# A minibinder against a halobacterial output domain

The target, from a Natronomonas halobacterial output domain-containing protein: MPERDLITATDETNVVRAQYEWSSTDPSTAVIEAVSAVVEREPTKIEPLYSTIDPDALNAAIRSGSDAATTVSFPFAGRRVTVHGTGEIAVRSGTQNFE

The starting minibinder, 83 residues long: SAARRAAAFVEVEILALVRDPNGMAELTARLDGRRIRIYPLANSKFLEDAAPGRPIRIRRDGDRVTLENNGVQQTTRYRLIED

Folding the sequences together gives this model.
């Protein structure tokens, strides 16, 4: 069973945050779990993560950051997802564009 | 008063790109007149069209850089390449 701390942020910032331990959970798995919770769909009902970012590459990059300084941010399932080497995943809910 | 501005992305030329079998990559570019080495990077759709001589967007933020390509941003530390 993956170990995680799910911290539901207030939606005042339009961002949902969850905390994971990368030693216990793959970042790719955490992205799917966090986004599944945000969009309220089963993981098997969401577009494959691979279509946006290679899960193995994501996992390797996040885990190789020697002091948790690495972040990766990408669109997935209609949300902007940011994965931090510190263990945090941020999922921006809503439809804001920053272009 | 002077406004504090976040660094903007600039376009730089990729000088070297080394992909490894673990799904990571190392990228060398010139930024602010100095060669820098950037690692680790996820070697995915983010870098599928990357090659030496091609442009990539970069933003420096202290001891880190953020690369942007194909809708993905990656932030990590960089190192200056000494002569």
């Amino acid at each position: 069973m993956p170990e995680r701390d799910l911290i539901t942020a207030t939606d005042e910032t339009n961002v949902v945050r969850a905390q994971y331990e990368w030693s216990s959970t793959d970042p790719s798995t955490a992205v799917i779990e966090a986004v599944s919770a945000v969009v309220e769909r089963e993981p098997t009902k969401i577009e494959p993560l691979y279509s946006t970012i290679d899960p193995d590459a994501l996992n390797a990059a996040i885990r190789s950051g020697s002091d948790a300084a690495t972040t990766v941010s990408f669109p997935f399932a209609g949300r902007r997802v940011t994965v931090h080497g510190t263990g945090e995943i941020a999922v921006r809910s809503g439809t804001q564009n920053f272009e | 008063s002077a406004a504090r501005r976040a660094a903007a992305f600039v376009e730089v030329e990729i000088l070297a790109l080394v992909r490894d079998p673990n799904g990571m990559a190392e990228l060398t570019a010139r930024l602010d007149g100095r060669r820098i080495r950037i690692y680790p990077l996820a070697n995915s759709k983010f870098l599928e069209d990357a090659a030496p001589g091609r442009p990539i967007r970069i933003r420096r933020d202290g001891d880190r850089v953020t690369l942007e390509n194909n809708g993905v941003q990656q932030t990590t530390r960089y190192r200056l390449i000494e002569d």

The site combines a target strand, Thr71 to Pro75, with a largely helical stretch from Tyr50 to Ser64 and the loop between them. The binder's sixth strand pairs with the target strand through the backbones of binder Gln73 and Thr75. Binder Met24 rests against target Ala60 and Ser64, and binder Arg77 forms a salt bridge with target Asp67.

All structures and binding outcomes here come from prediction, and none has been measured. Each variant carries mutations in the binder and is compared with the template, the best design up to that point.

## The helical face and the paired strand

With P40L, S44D and R64I, predicted binding is much weaker. In the template, binder Pro40, Ser44 and Arg64 lie against target Ser64, Asp54 and Ala69, respectively, but the variant cannot be placed reliably. A new carboxylate beside target Asp54 may be repelled, though the three mutations cannot be separated.

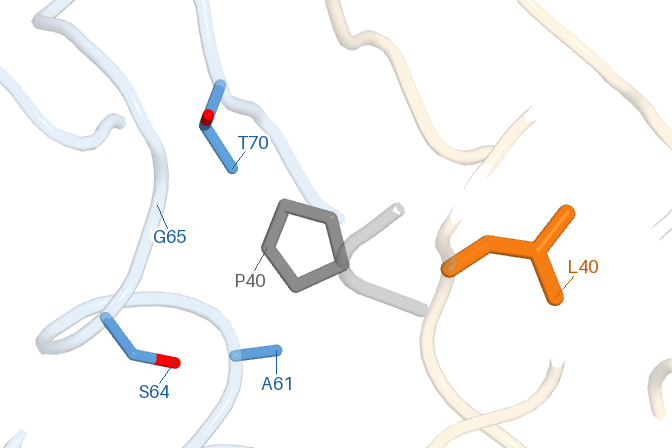
P40L with target Ala61, Ser64, Gly65 and Thr70, showing the old side chain in gray, the new in orange and target residues in blue. Each close-up shows one of several predicted models, with close polar atoms joined by dashes; the description keeps to bonds found in a majority of the models.

A42V, Q74L and T75L together make a far poorer predicted binder, with no trustworthy docking. Binder Ala42 originally meets target Ala57, and binder Gln74 meets target Val72. Binder Thr75 supplements its backbone pairing with another hydrogen bond to target Thr71. Leucine has no hydroxyl to offer there, which could be part of the cost.

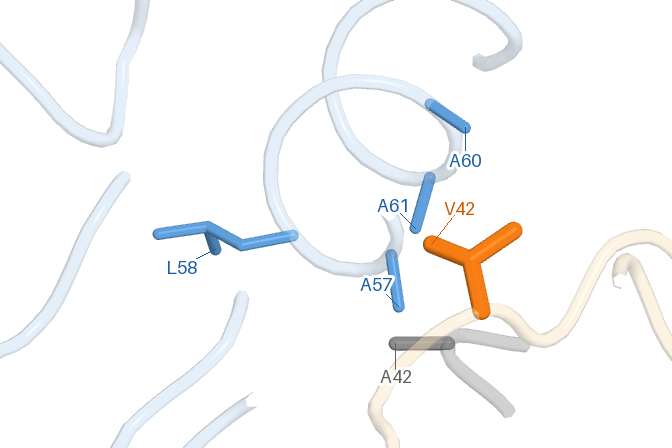
A42V laid onto the template's pose, with target Ala57, Leu58, Ala60 and Ala61.

For D20E, N43D and T76V, predicted affinity increases, and this variant becomes the template. Binder Asn43, in a loop, only grazes target Ala57, whereas aspartate settles against target Ile53 and Asp54 and hydrogen-bonds to the latter's backbone. Binder Leu41 now engages target Ile53 and Ala57, while binder Pro40 and Ala42 lose their packing. A carboxylate suits a backbone amide, so the loop is the likeliest source of the gain, especially as binder Glu20 makes no lasting contact and Val76 gives up a hydrogen bond to target Thr70.

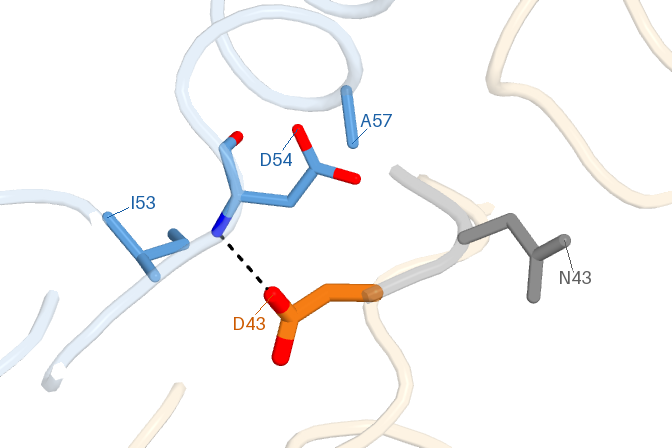
N43D beside target Ile53, Asp54 and Ala57.

## The patch around target Ile53 and the flanking loops

K45L with R77H decreases predicted affinity sharply. Binder Lys45 hydrogen-bonds to the backbone of target Ser51, but leucine sits on target Ile53 and Ala57 instead. The binder shifts, and its Leu41 and Asp43 lose their packing there, suggesting competition for one patch. Binder His77 also fails to keep the salt bridge to target Asp67.

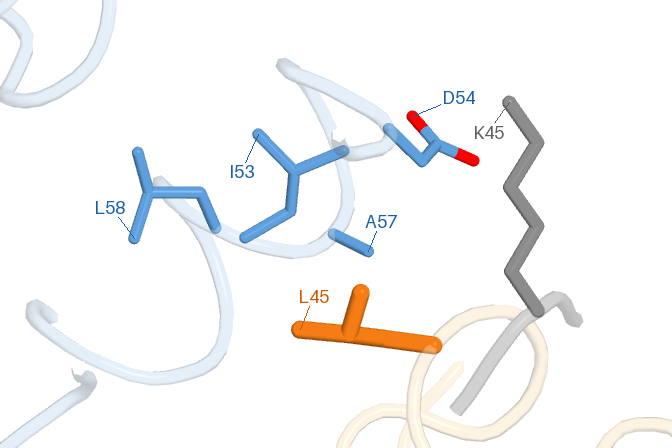
K45L with target Ile53, Asp54, Ala57 and Leu58, the old binder superposed on the new pose.

A42G with V72I gives a better predicted binder, and both mutations are carried forward. Binder position 42 only skims target Ala57 before and after. On the sixth strand, binder Val72 makes glancing contacts, while isoleucine, a carbon larger, packs properly against target Ile53. That extra reach is a plausible explanation, although a more flexible loop could also contribute.

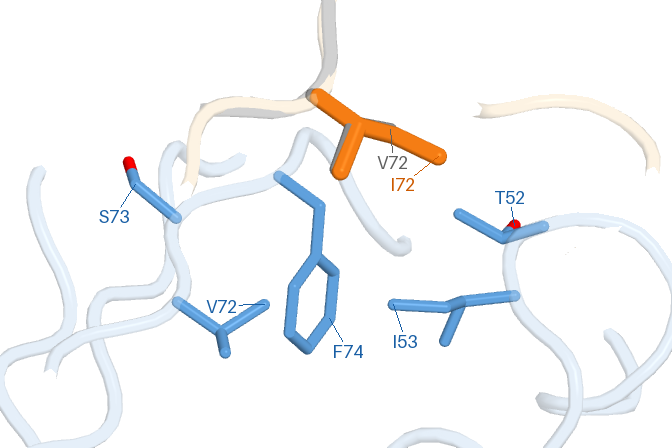
V72I among target Thr52, Ile53, Val72 and Phe74.

Predicted binding is far weaker with L41F and G71L. On the binder's third strand, Phe41 retains leucine's contacts with target Ile53, Ala57 and Val72 and adds target Leu58 and Ala61. Binder Leu71 keeps the backbone hydrogen bond to target Arg80 and reaches target Pro75. However, binder Ile72 and Gln74 lose their packing, so the added bulk may be prying at the paired strand.

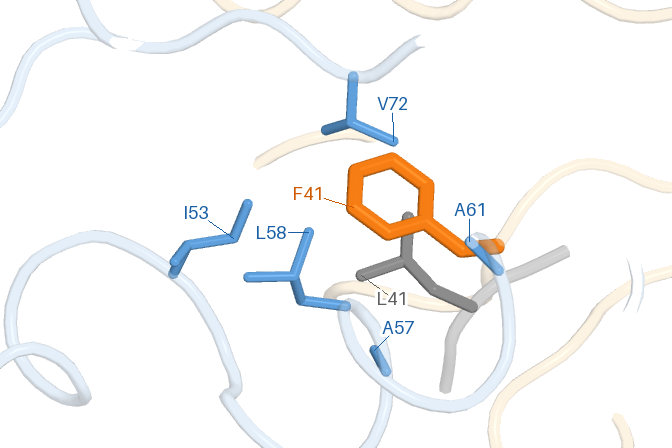
L41F with target Ile53, Ala57, Leu58, Ala61 and Val72.

The K45F and R77N variant is a much poorer predicted binder. Binder Phe45 abandons lysine's contacts with target Ser51 and Thr52 for target Ile53, Ala57 and Val72, exactly the partners binder Leu41 loses as the pose moves. Again, two hydrophobic side chains seem to compete. Binder Asn77 hydrogen-bonds to target Asp67 but cannot pair charges with it.

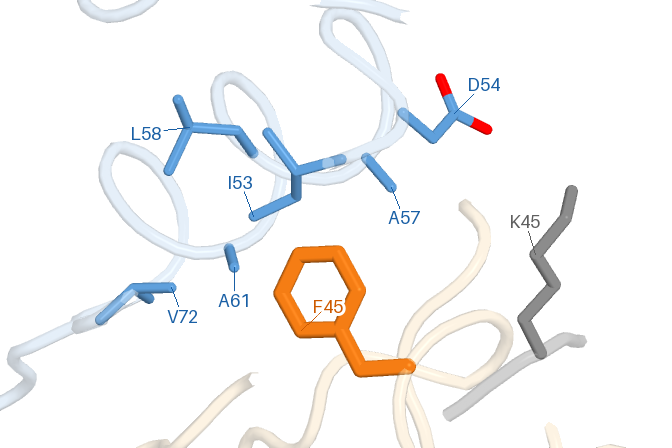
K45F with target Ile53, Ala57 and Val72, the old binder laid onto the new pose.

When D43K and Q73T are introduced, predicted affinity decreases greatly. Binder Lys43 gains a salt bridge to target Asp54, but forfeits aspartate's hydrogen bond to that residue's backbone and its packing with target Ile53. Binder Ile72 loses its hold on that isoleucine too. Binder Thr73 preserves the strand pairing, so the loop is the more likely cause, despite its complementary charge.

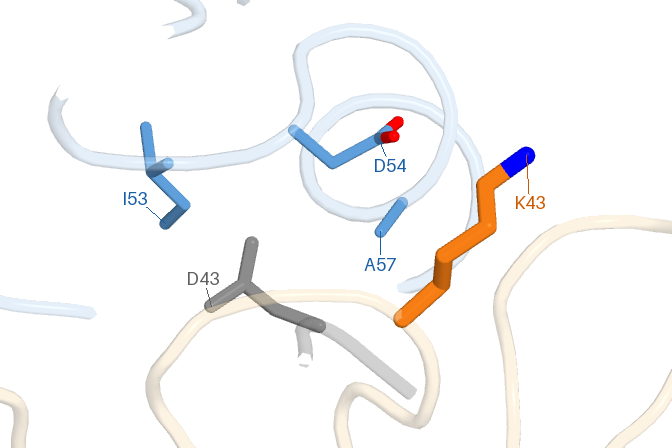
D43K beside target Ile53, Asp54 and Ala57.

## The sixth and third strands

G71A, I72P and R77Y leave predicted binding much weaker, and no dependable complex emerges. In the template these positions contact target Arg80, Ile53 and Asp67, respectively. Proline tends to distort a strand, alanine restricts a loop more than glycine does, and tyrosine cannot form the salt bridge. Any of these could matter.

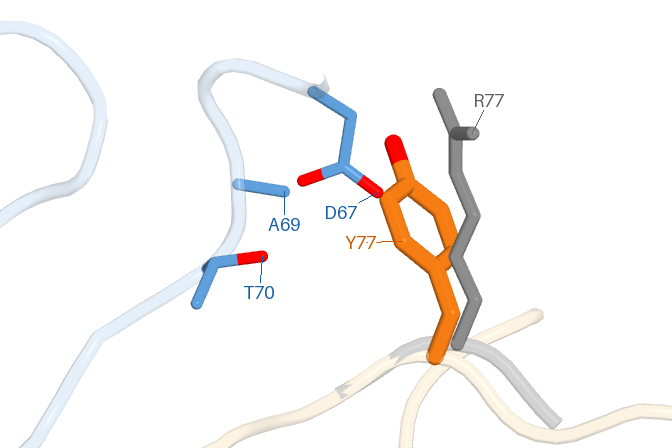
R77Y laid onto the template's pose, with target Asp67, Ala69 and Thr70.

Combining N22D, I72F and R77H yields a far poorer predicted binder. Binder position 22 remains peripheral, and binder Phe72 extends its contacts from target Ile53 to target Thr52 and Phe74. Meanwhile, binder Asp43 loses its packing with target Ile53, and binder His77 replaces the salt bridge to target Asp67 with a hydrogen bond. Those losses may outweigh the ring's broader contact.

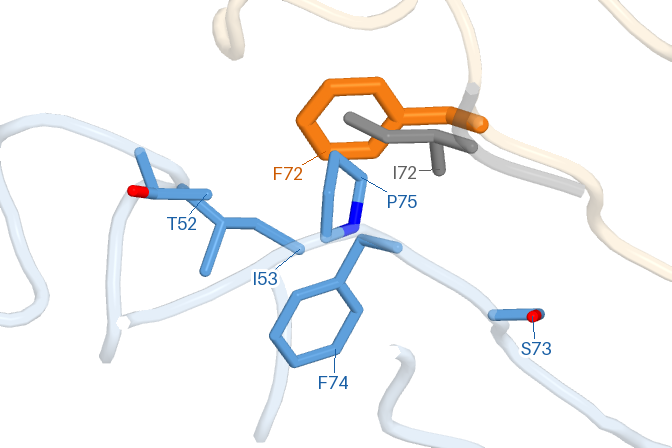
I72F with target Thr52, Ile53 and Phe74, the old binder superposed on the new pose.

With V10E and P40G, predicted binding is stronger, and the template takes on both. Neither position, on the binder's first and third strands, contacts the target consistently before or after, so direct contacts do not explain the gain. Binder Leu41 does exchange target Val72 for target Ala61, perhaps because replacing the adjacent proline frees the backbone. Binder Gln74 also loosens from target Val72.

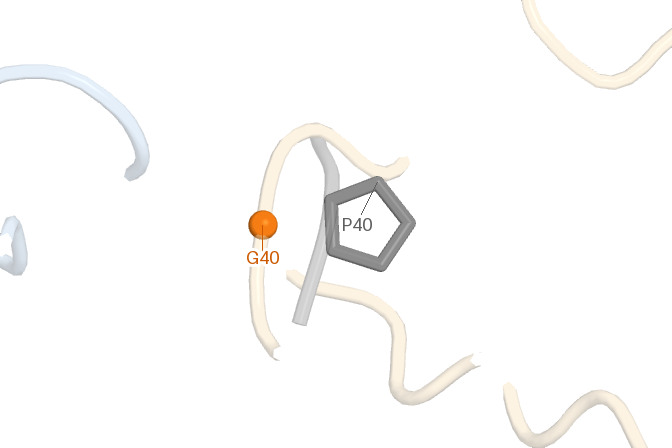
P40G, with no target residue near enough to draw.

I72V with Q74R brings a large decrease in predicted affinity, and the binder's placement becomes uncertain. Valine shortens the side chain that reaches target Ile53, while arginine adds a long, charged group where binder Gln74 lightly brushes target Thr70 to Val72. Earlier templates dock with valine, so that reversion is unlikely to be the whole story.

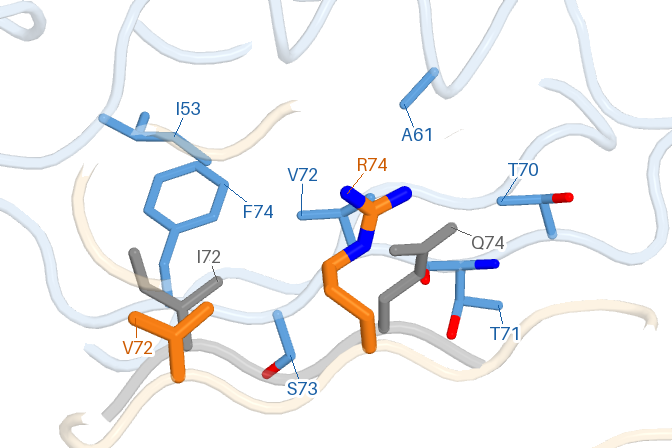
Q74R and I72V laid onto the template's pose, with target Ile53, Ala61 and Thr70 to Phe74.

## The Asp67 loop and the helical face

The L41I and R77K variant is predicted to bind much more weakly. Binder Ile41 keeps leucine's partners, target Ile53, Ala57 and Ala61, but binder Lys77 hardly reaches target Asp67. The lost salt bridge is the clearest change, suggesting that arginine's length and forked guanidinium group matter as well as its charge.

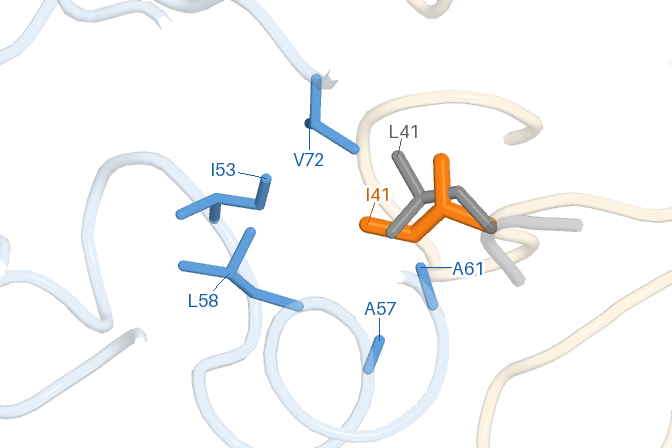
L41I with target Ile53, Ala57, Leu58, Ala61 and Val72.

Predicted affinity decreases steeply with N22A and R77L, and the model finds no convincing arrangement. Binder Asn22 has only fleeting contact with target Asp56 and Ala60 in the template. Suspicion therefore falls on binder Leu77, which offers neither charge nor a side-chain hydrogen bond to target Asp67.

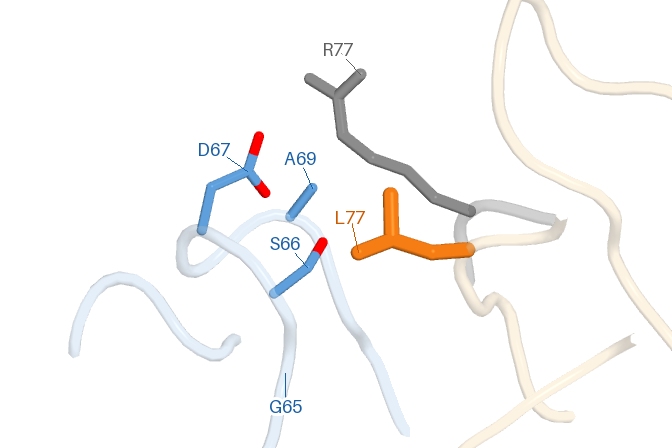
R77L laid onto the template's pose, with target Gly65, Ser66, Asp67 and Ala69.

K45L and Q74Y produce a much poorer predicted binder. Binder Tyr74 gains packing against target Val72, and binder position 45 stays marginal, near target Thr52. Yet binder Leu41 and Asp43 both lose their packing with target Ile53. This time leucine does not occupy that patch, so any disturbance it causes is probably indirect.

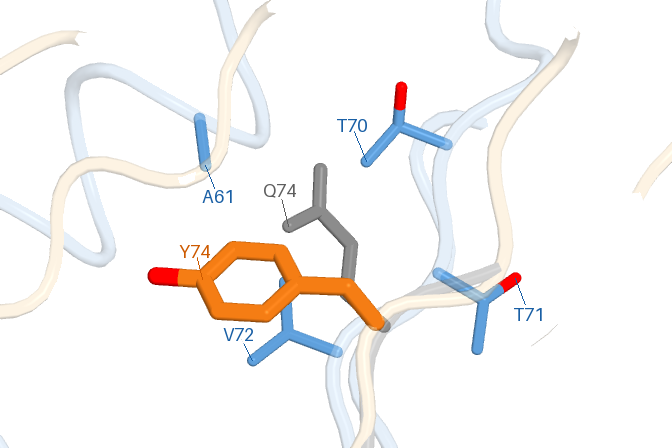
Q74Y with target Ala61, Thr70, Thr71 and Val72.

With L41T, K45F and Q73N, predicted binding is far weaker. Small, polar Thr41 gives up leucine's hydrophobic contacts and merely grazes target Ala60. Binder Phe45 finds no stable partner, though binder Asn73 maintains the strand pairing. The binder repositions, its Phe46 taking over target Ile53 and Ala57 while its Met24 and Asp43 lose packing. Covering the patch from another position apparently does not compensate.

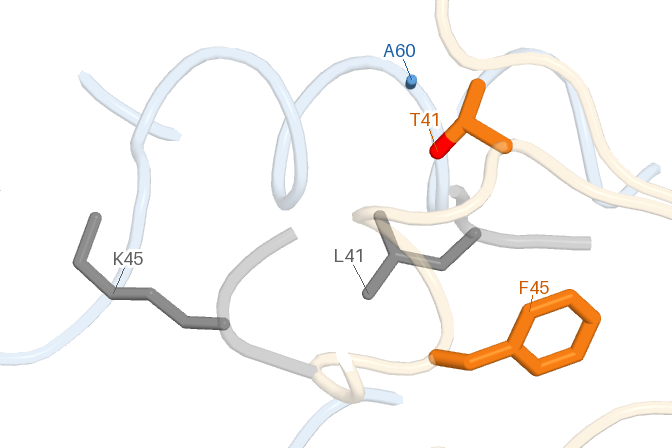
L41T and K45F with target Ala60, the old binder laid onto the new pose.

## The whole interface

The best design is the V10E and P40G variant, which also inherits D20E, A42G, N43D, V72I and T76V. It is a far better predicted binder than the starting design, and its interface is modelled with confidence.

Its sequence: SAARRAAAFEEVEILALVREPNGMAELTARLDGRRIRIYGLGDSKFLEDAAPGRPIRIRRDGDRVTLENNGIQQTVRYRLIED

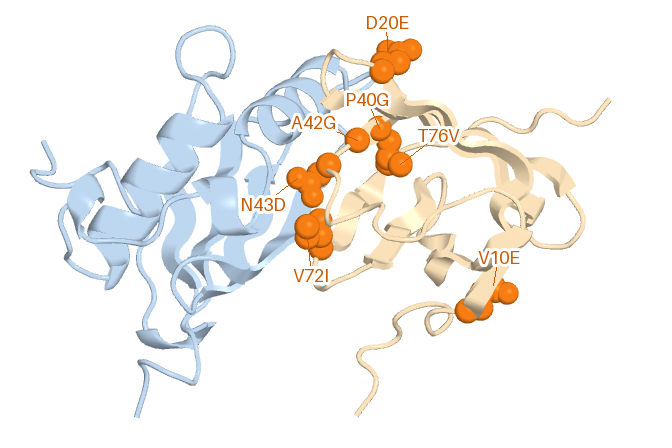
The final complex, with the target pale blue, the binder pale orange and side chains that differ from the start as orange spheres.

The predictions favor a binder that pairs with the target's strand while covering the neighboring hydrophobic face. Binder Gln73 and Thr75 pair with target Ser73 and Thr71, flanked by hydrogen bonds from the binder's Gly71 backbone to target Arg80 and from binder Arg64 to the backbone of target Ala69. Medium-sized hydrophobic side chains suit the face: binder Met24 on target Ala60, Ala61 and Ser64, binder Leu41 on target Ile53, Ala57 and Ala61, and binder Ile72 on target Ile53. The preferred polar anchors are binder Asp43, bonded to the backbone of target Asp54, and binder Arg77, bridged to target Asp67.

The predictions disfavor variants that replace binder Arg77, even with lysine, or that put hydrophobic residues at binder position 45, aromatic rings at 41, 72 or 74, or proline in the paired strand. All these mutations come with companions, so their individual costs are inferred. Across the variants, extra contacts do not raise predicted affinity when the binder loses packing around target Ile53 or its salt bridge to target Asp67.